The target is an HTH cro/C1-type domain-containing protein from Sphingobacterium.

Target sequence: MKEPIGIVIKDSIRQSGMTQEDFANDMGMTLRNLANLFGKEHIPMEQLARASKIMKRDFITEYVEWLHEKTPEIKEYENFLHKENLGYDQNYRIDGDGEKPELISIALNVKGSMESVSANLSELISVVKREAENRGFKLA

Starting binder sequence: SRRLLRIIVNVEVEEGRNRFVIQMARLPDGSDNVLVRLVIRVGDGEPEVYYFLFPASEADEKIDRIVKFAVRRLRELMQ

Backbone model:
Amino acid sequence: MKEPIGIVIKDSIRQSGMTQEDFANDMGMTLRNLANLFGKEHIPMEQLARASKIMKRDFITEYVEWLHEKTPEIKEYENFLHKENLGYDQNYRIDGDGEKPELISIALNVKGSMESVSANLSELISVVKREAENRGFKLA
Amino acid sequence: SRRLLRIIVNVEVEEGRNRFVIQMARLPDGSDNVLVRLVIRVGDGEPEVYYFLFPASEADEKIDRIVKFAVRRLRELMQ
């Protein structure tokens, strides 16, 4: 069973014999921030790369493997994200019985202040989803 | 009916030369999972990139938390 990445890093430091203080200094962070990092399930890719160099251990791959264990189907999805094209969905266009479904893609392009986006985004998305279902669409 | 709707959400928040972008959509395999990519950039610095994966049933809560995190993190990096 894979563990969340923060715990994996913490255990790696302990097993290496490096002090947490030395690791924090090499990461360019305080011990307080390092303690917070140990509780995280998601860490910026740049920080994962830096930690991997310090510990000589590929934490990026371990994080991806943990994601795959949580969602076994995710291997296909990495290519989806790496293309930075969330609007493209060719993988979903072929129906299991050979009929091609009618697929409509829409983009909600939202630009706003931090305050407006924080206050309203979740509800806006919910409204769009509800209206689509009312009109007989199955959400993909 | 075989009418499928894919909703792609692209969010951009800017403050001067600093911004975050959130991109999210349900995965294209019929699962109930939502995949989120968050990019945070201060000026011309290296961007921070995060990925989140969660069931659509948790989306309202998770979207709110991700936006709050993005706001807090962007402000921290601007200091």
């Amino acid at each position: 069973m894979k563990e969340p990445i923060g715990i994996v890093i913490k255990d790696s430091i302990r097993q290496s014999g490096m002090t947490q203080e030395d690791f924090a200094n090499d990461m360019g962070m305080t011990l307080r921030n390092l303690a917070n990092l140990f509780g995280k399930e998601h860490i910026p890719m740049e920080q994962l790369a830096r930690a991997s160099k310090i510990m000589k251990r590929d934490f990026i791959t371990e994080y991806v493997e943990w994601l795959h264990e949580k969602t076994p189907e995710i291997k296909e999805y990495e290519n989806f994200l790496h293309k930075e094209n969330l609007g493209y969905d060719q993988n979903y266009r072929i129906d299991g019985d050979g009929e091609k479904p009618e697929l409509i893609s829409i983009a909600l392009n939202v630009k706003g202040s931090m305050e407006s986006v924080s206050a309203n985004l979740s509800e806006l998305i919910s409204v769009v989803k509800r209206e689509a279902e009312n009109r007989g669409f199955k959400l993909a | 009916s075989r009418r499928l709707l894919r909703i792609i959400v692209n969010v951009e928040v800017e403050e001067g030369r600093n911004r975050f972008v959130i991109q999210m959509a349900r995965l294209p395999d019929g699962s109930d999972n939502v995949l989120v990519r968050l990019v945070i950039r201060v000026g011309d610095g290296e961007p921070e990139v995060y990925y989140f994966l969660f069931p659509a049933s948790e989306a309202d809560e998770k979207i709110d938390r991700i936006v709050k995190f993005a706001v807090r993190r962007l402000r921290e990096l601007m200091q």

All structures and binding outcomes here are computer predictions, not measurements.

## Design 1

What does Pro28→Lys do in a loop of the starting binder?

Prediction: The modelled interface deteriorates sharply, and the starting binder remains the running best. Pro28 has no consistent contact with the target, yet with lysine there the binder cannot be placed reliably. No lost side-chain contact explains this, though the loop may be poorly suited to a long, positively charged residue.

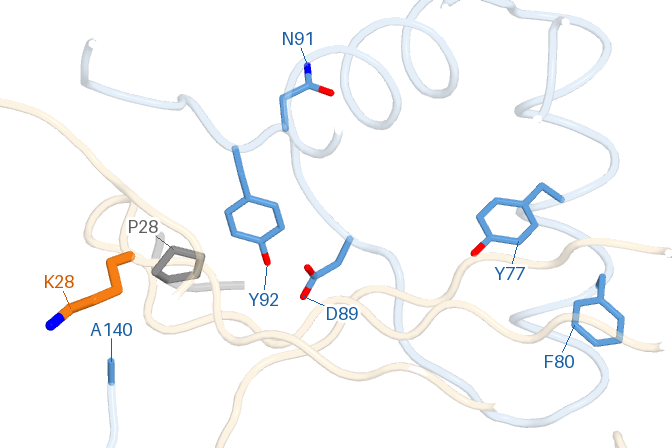
Pro28→Lys near target Tyr77, Phe80, Asp89, Asn91, Tyr92 and Ala140, with the old side chain gray, the new one orange and target residues blue. These views use one predicted model apiece and draw its polar contacts as dashes; the text goes by what most predictions agree on, which may be fewer bonds.

## Design 2

How does the binder fare with Pro28→Ala + Val71→Phe, in that loop and in its helix?

Prediction: The pair is predicted to be beneficial and becomes the running best. Ala28 rests against target Tyr92, a contact proline lacked. Val71 reached only target Met114, whereas Phe71 also covers Val117, Ser118 and Leu121. A broad aromatic ring plausibly suits this largely hydrophobic helix face, but neither mutation is tested alone, so the credit cannot be divided.

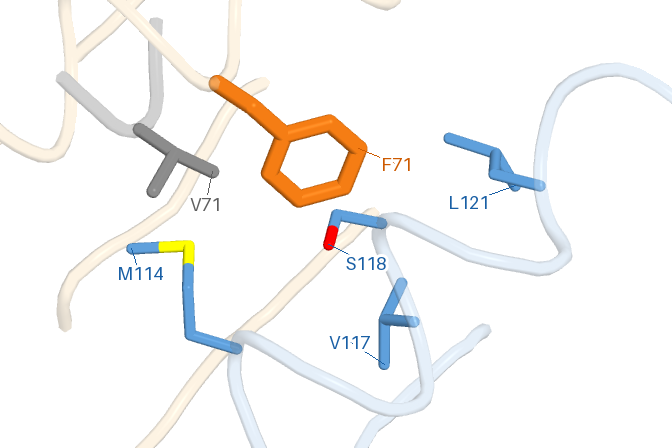
Val71→Phe beside target Met114, Val117, Ser118 and Leu121.

## Design 3

What happens with Asp60→Glu in the binder's helix?

Prediction: The mutation is predicted to be severely damaging and is discarded. Asp60 forms a salt bridge with target Lys129, while the glutamate variant has no dependable binding arrangement. Glutamate keeps the charge and adds one carbon, which suggests that the length of the side chain matters here as well as its acidity.

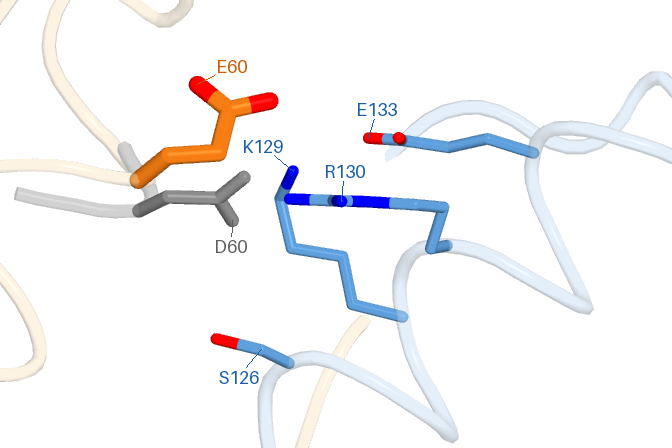
Asp60→Glu overlaid on the earlier pose, with target Ser126, Lys129, Arg130 and Glu133.

## Design 4

What comes of Arg37→Leu + Leu53→Ser, in the binder's third and fourth strands?

Prediction: The combination is predicted to be neutral, so the running best stands. Neither original residue holds a lasting target contact. In a shifted pose, Leu37 grazes target Phe80 and Ser53 brushes Ile43, Pro44 and Met45, while binder Glu14 leaves target Ser113. Such glancing contacts probably contribute little.

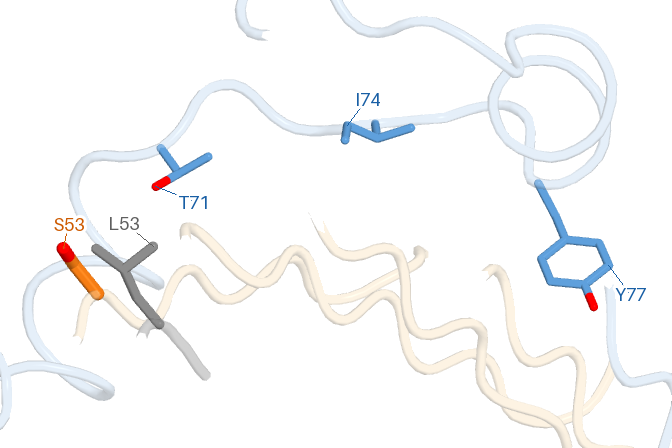
Leu53→Ser with target Thr71, Ile74 and Tyr77.

## Design 5

How does Ala28→Ser + Glu76→Pro affect the complex?

Prediction: The modelled interaction gets much weaker, and both mutations are dropped. Ala28 lies against target Tyr92 and Glu76 has no regular target partner; after the change, the binder's placement is uncertain. Serine adds polarity beside an aromatic ring, and proline removes a backbone hydrogen-bond donor from the binder's helix. Either could be responsible.

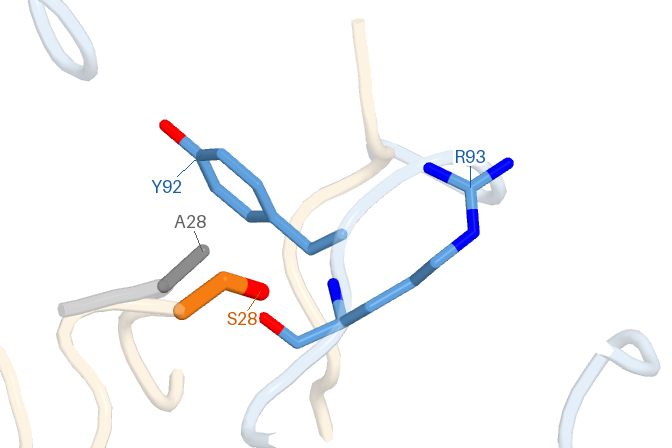
Ala28→Ser overlaid on the earlier pose, with target Tyr92 and Arg93.

## Design 6

What is the effect of Leu53→Ala + Phe71→Ser?

Prediction: Together they are predicted to diminish binding greatly, leaving the running best in place. Phe71 covers target Met114, Val117, Ser118 and Leu121, and the variant yields no trustworthy pose. Small, polar serine cannot supply that hydrophobic surface. It is the likelier cause, since Leu53 makes no persistent target contact and could be replaced in design 4, but this pair does not isolate it.

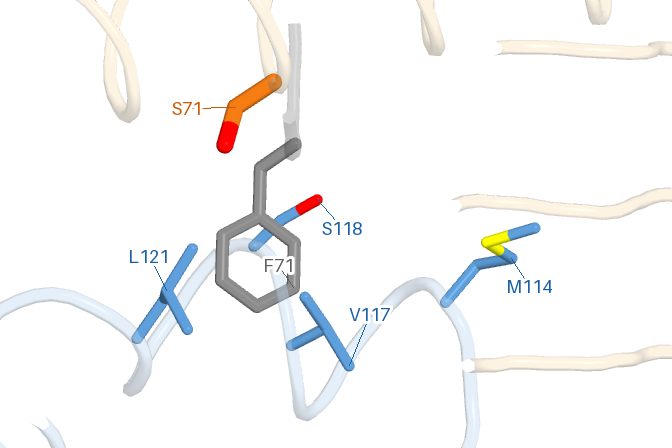
Phe71→Ser beside target Met114, Val117, Ser118 and Leu121.

## Design 7

Where does Glu12→His + Leu27→Ala, in the first and second strands, leave the binder?

Prediction: The pair is predicted to be strongly deleterious and is set aside. Glu12 hydrogen-bonds backbone to backbone with target Val110 and Gly112 and lies against Lys111, while Leu27 contacts target Tyr77. The variant cannot be positioned with confidence. Losing a negative charge beside lysine could matter, as could trimming a hydrophobic side chain beside tyrosine.

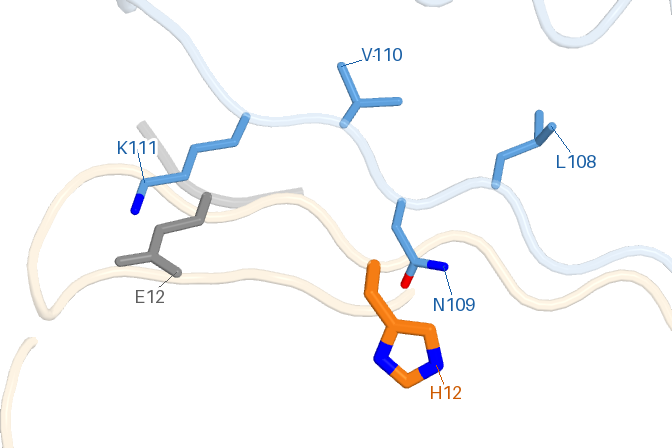
Glu12→His overlaid on the earlier pose, with target Leu108, Asn109, Val110 and Lys111.

## Design 8

What does Arg6→Met do in the binder's first strand?

Prediction: The modelled interface deteriorates, so arginine stays. Arg6 lies along target Tyr88, Leu103 and Ser105 and hydrogen-bonds to the backbone of Asp89. Met6 keeps the main-chain bonds to target Ile104 and Ile106, but meets Tyr77 and Phe80 instead as the pose moves. Binder Arg2 also loses its salt bridge to target Asp95. Methionine offers a long, flexible chain without hydrogen-bond donors, so arginine's polar tip seems to help hold this arrangement.

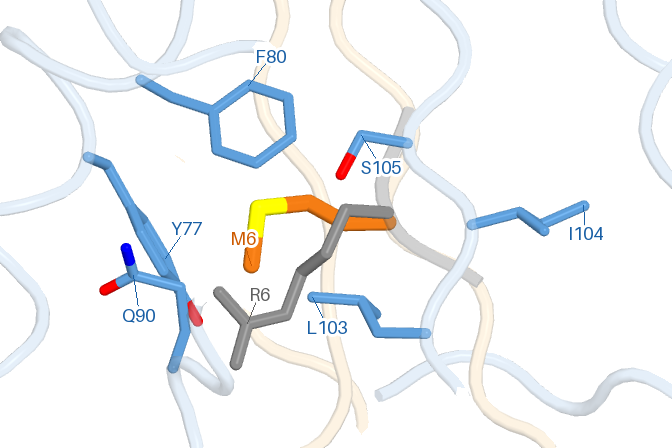
Arg6→Met, with the old binder overlaid on the new pose, near target Tyr77, Phe80, Gln90, Leu103, Ile104 and Ser105.

## Design 9

How does the same strand respond to Arg3→Phe + Ile8→Val?

Prediction: The modelled interaction gets far weaker, and neither mutation is kept. Arg3 forms a salt bridge with target Glu102, contacts Gly136 and Phe137, and hydrogen-bonds to the backbones of Arg135 and Lys138. In the altered pose, Phe3 merely rests on target Glu102 and Ile104, while Val8 preserves the backbone pairing with Ile106 and Leu108. A new salt bridge from binder Glu12 to target Lys111 accompanies the loss of the one from binder Arg2 to target Asp95. Removing Arg3's polar network is the more plausible cause, though it is not tested separately.

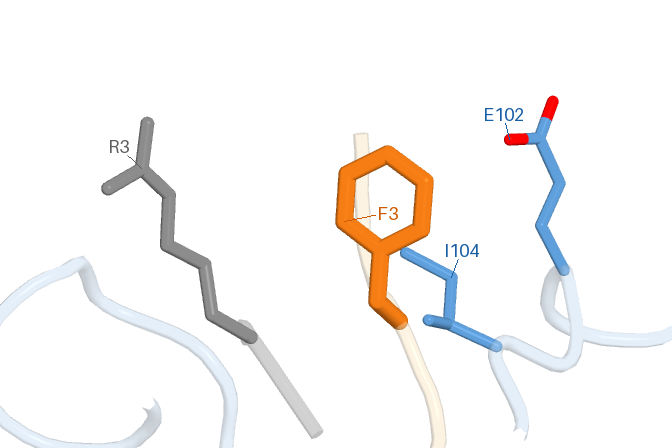
Arg3→Phe, with the old binder overlaid on the new pose, beside target Glu102 and Ile104.

## Design 10

What follows from Asn10→His, further along the first strand?

Prediction: This mutation is predicted to be highly damaging, and the running best is unchanged. Asn10 pairs through its backbone with target Leu108 and Val110, and both touches and hydrogen-bonds to Asn109. With histidine, no convincing complex emerges. Its ring can also form hydrogen bonds, but may be too bulky or wrongly angled for a site that accommodates a compact amide.

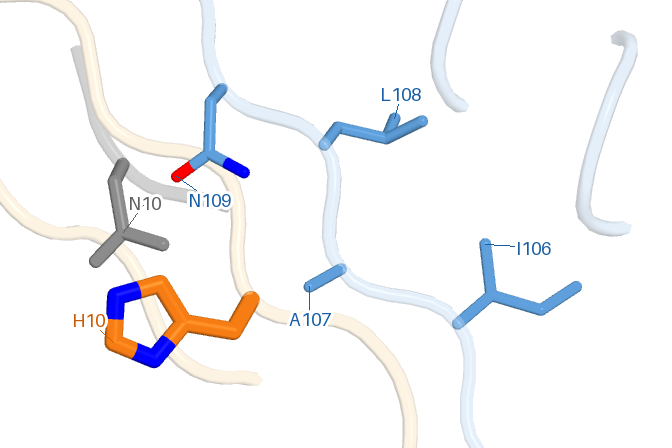
Asn10→His overlaid on the earlier pose, with target Ile106, Ala107, Leu108 and Asn109.

## Design 11

What results from Phe20→Pro + Tyr50→Asp, in the second and fourth strands?

Prediction: The pair is predicted to diminish binding and is not carried forward. Phe20 sits against target Leu121, a contact Pro20 loses, and position 50 has no stable target partner before or after. The binder shifts, with its Val13 leaving target Ser113 and Val117, although its Val11 gains Val117. Lost hydrophobic packing may contribute, and both proline and aspartate tend to fit poorly in strands.

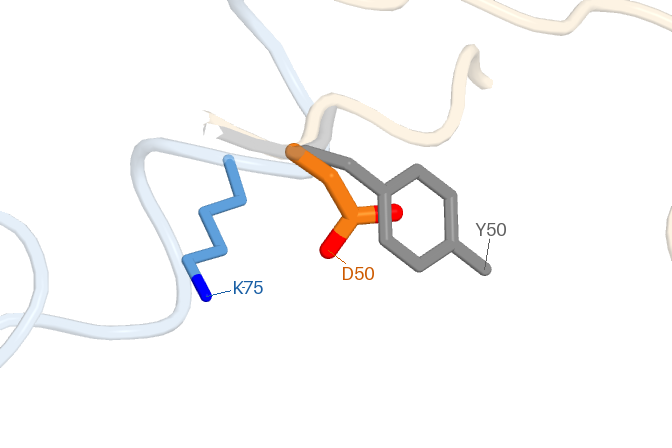
Tyr50→Asp, with the old binder overlaid on the new pose, near target Lys75.

## Design 12

How does the binder's helix take Asp64→Met + Arg73→Leu?

Prediction: A large deterioration of the modelled interface rules the pair out. Asp64 hydrogen-bonds to target Ser122, whereas Arg73 has no sustained target contact. The variant's position on the target is unresolved. Methionine is a poor substitute for a carboxylate as a partner for serine, which may explain the result, although an effect of Leu73 cannot be excluded.

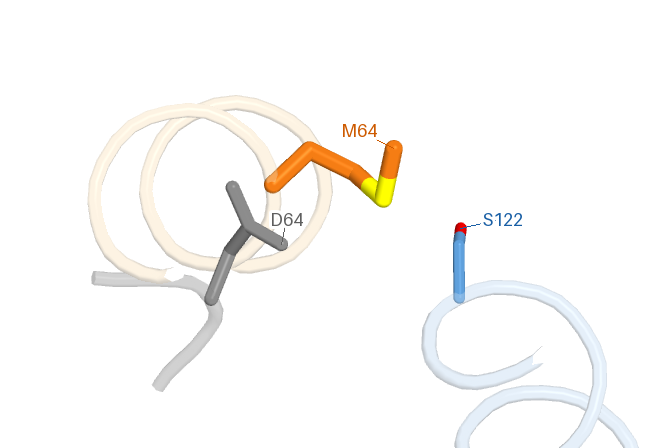
Asp64→Met beside target Ser122.

## Design 13

What does Val21→Glu + Gln23→Ser do in the second strand?

Prediction: The modelled interaction gets stronger, making this the running best. Gln23 hydrogen-bonds to the backbone of target Leu86; Ser23 instead lies against target Tyr88 and bonds to it through its own backbone. Position 21 stays without a regular target contact. The pose adjusts, and binder Arg26 gains target Leu139. The shorter serine may let the strand approach Tyr88, but an indirect contribution from Glu21 is also possible.

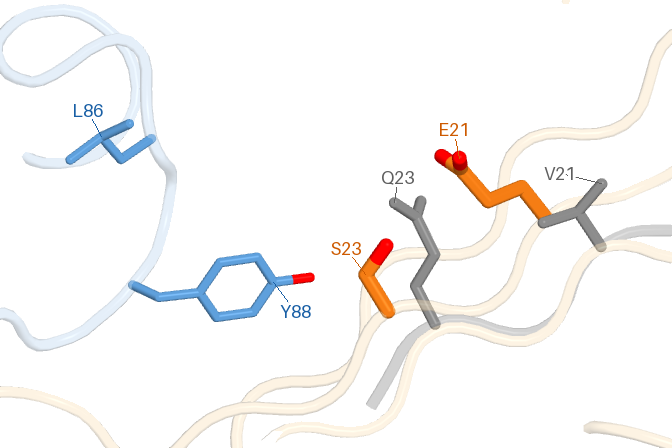
Gln23→Ser and Val21→Glu with target Leu86 and Tyr88.

## Design 14

What happens with Met24→Pro in that same strand?

Prediction: Proline is predicted to be advantageous and joins the running best. Met24 only skims target Tyr88, Ile125, Leu139 and Ala140, whereas Pro24 settles against Tyr92 and Leu139. As the binder repositions, its Ile22 gains target Leu139 and its Asp32 gains Ala140. Binder Leu5 picks up target Phe137 but loses a backbone bond to Ala140. Proline often disrupts strands, yet here its compact, nonpolar ring appears to fit better than flexible methionine.

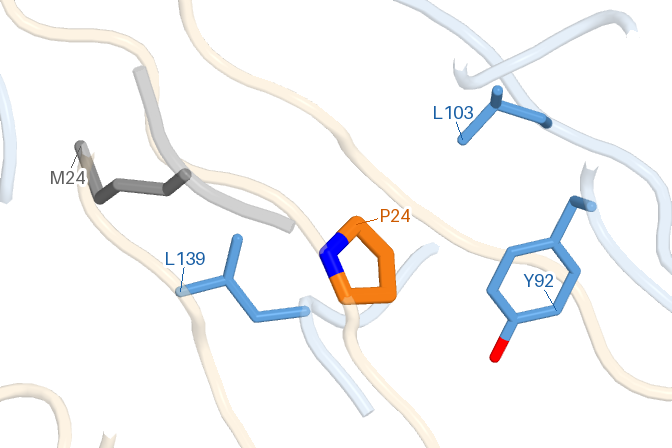
Met24→Pro, with the old binder overlaid on the new pose, beside target Tyr92, Leu103 and Leu139.

## Design 15

How does the design respond to Val39→Thr in the third strand?

Prediction: The mutation is predicted to be tolerated, with no clear gain, so valine is retained. Neither residue engages the target consistently, and the two have similar branched shapes. The pose does move: binder Leu5 regains its backbone bond to target Ala140, while binder Arg6 loses a salt bridge to target Asp89. These and other exchanges seem roughly to balance.

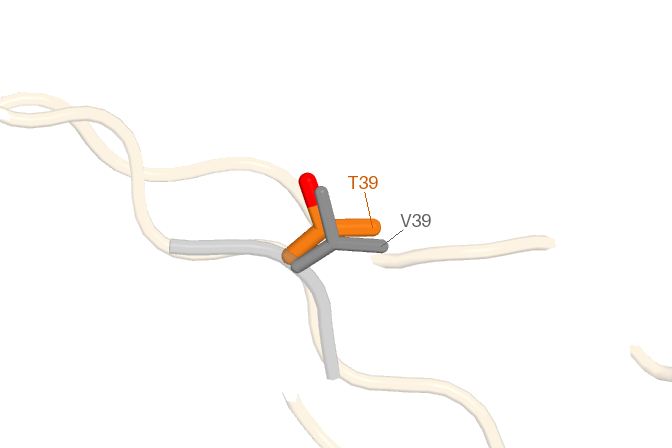
Val39→Thr, with the old binder overlaid on the new pose and no target residue close enough to draw.

## Design 16

What is the effect of Lys62→Gly in the binder's helix?

Prediction: Glycine is predicted to be very deleterious and is not adopted. Position 62 has no steady partner on the target with either residue, so direct contacts do not explain the result. Glycine may loosen the helix and disturb the interface indirectly. The pose shifts, and despite some new contacts, binder Arg2, Ile8 and Val13 lose theirs with target Asp95, Ala107 and Ser113, respectively.

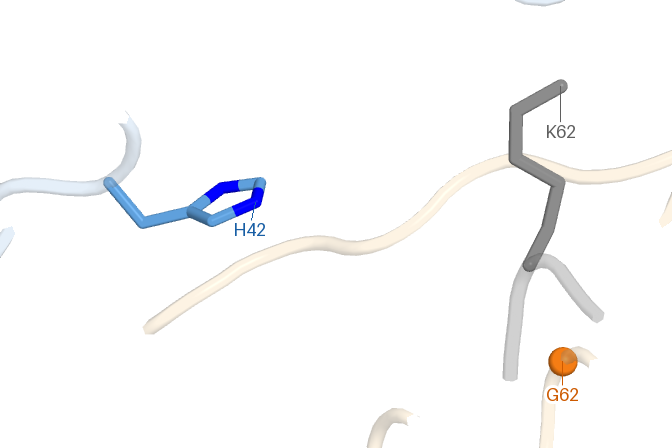
Lys62→Gly with target His42.

## The overall best

Design 14 is the best, carrying Val21→Glu + Gln23→Ser + Met24→Pro + Pro28→Ala + Val71→Phe. Its interface is modelled with confidence, and it is predicted to bind far better than the starting binder.

Final binder sequence: SRRLLRIIVNVEVEEGRNRFEISPARLADGSDNVLVRLVIRVGDGEPEVYYFLFPASEADEKIDRIVKFAFRRLRELMQ

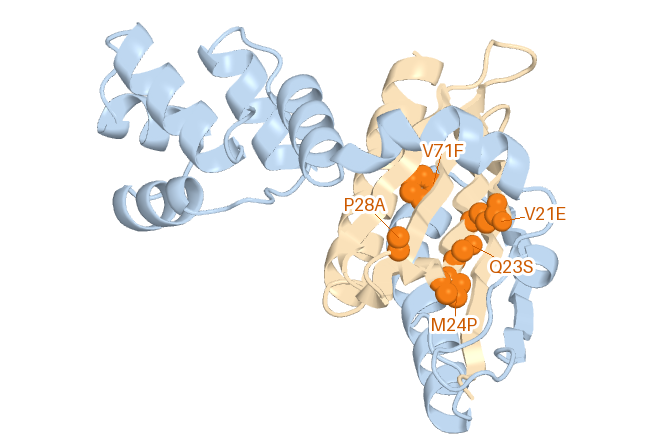
The whole final complex, with the target pale blue, the binder pale orange and the side chains that differ from the start as orange spheres.

## What this target wants

The predictions favor a binder strand that pairs backbone to backbone along target Glu102 to Gly112. On that strand they favor arginines at binder positions 3 and 6, reaching target Glu102 and Asp89, and a compact amide at position 10 facing target Asn109. Binder Arg2 adds a salt bridge to target Asp95, and hydrophobic Leu4, Leu5, Val9 and Val13 supply packing.

Against the target's Met114 to Lys129 helix, the favored binder has a large hydrophobic residue at 71, supported by Phe20 and Val67, with aspartates at 60 and 64 for target Lys129 and Ser122. Near target Tyr92 and Leu139, compact Pro24 is favored. Binder Glu21, Ser23 and Ala28 come from beneficial pairs but hold no steady contact in the final complex, so their individual value is uncertain.

The predictions argue against lengthening binder Asp60, replacing Asn10 with histidine, stripping the polar tip from Arg6, or placing lysine at 28 or glycine at 62. Less certainly, since the evidence comes from paired mutations, they also disfavor losing Arg3, Asp64 or the aromatic rings at 20 and 71.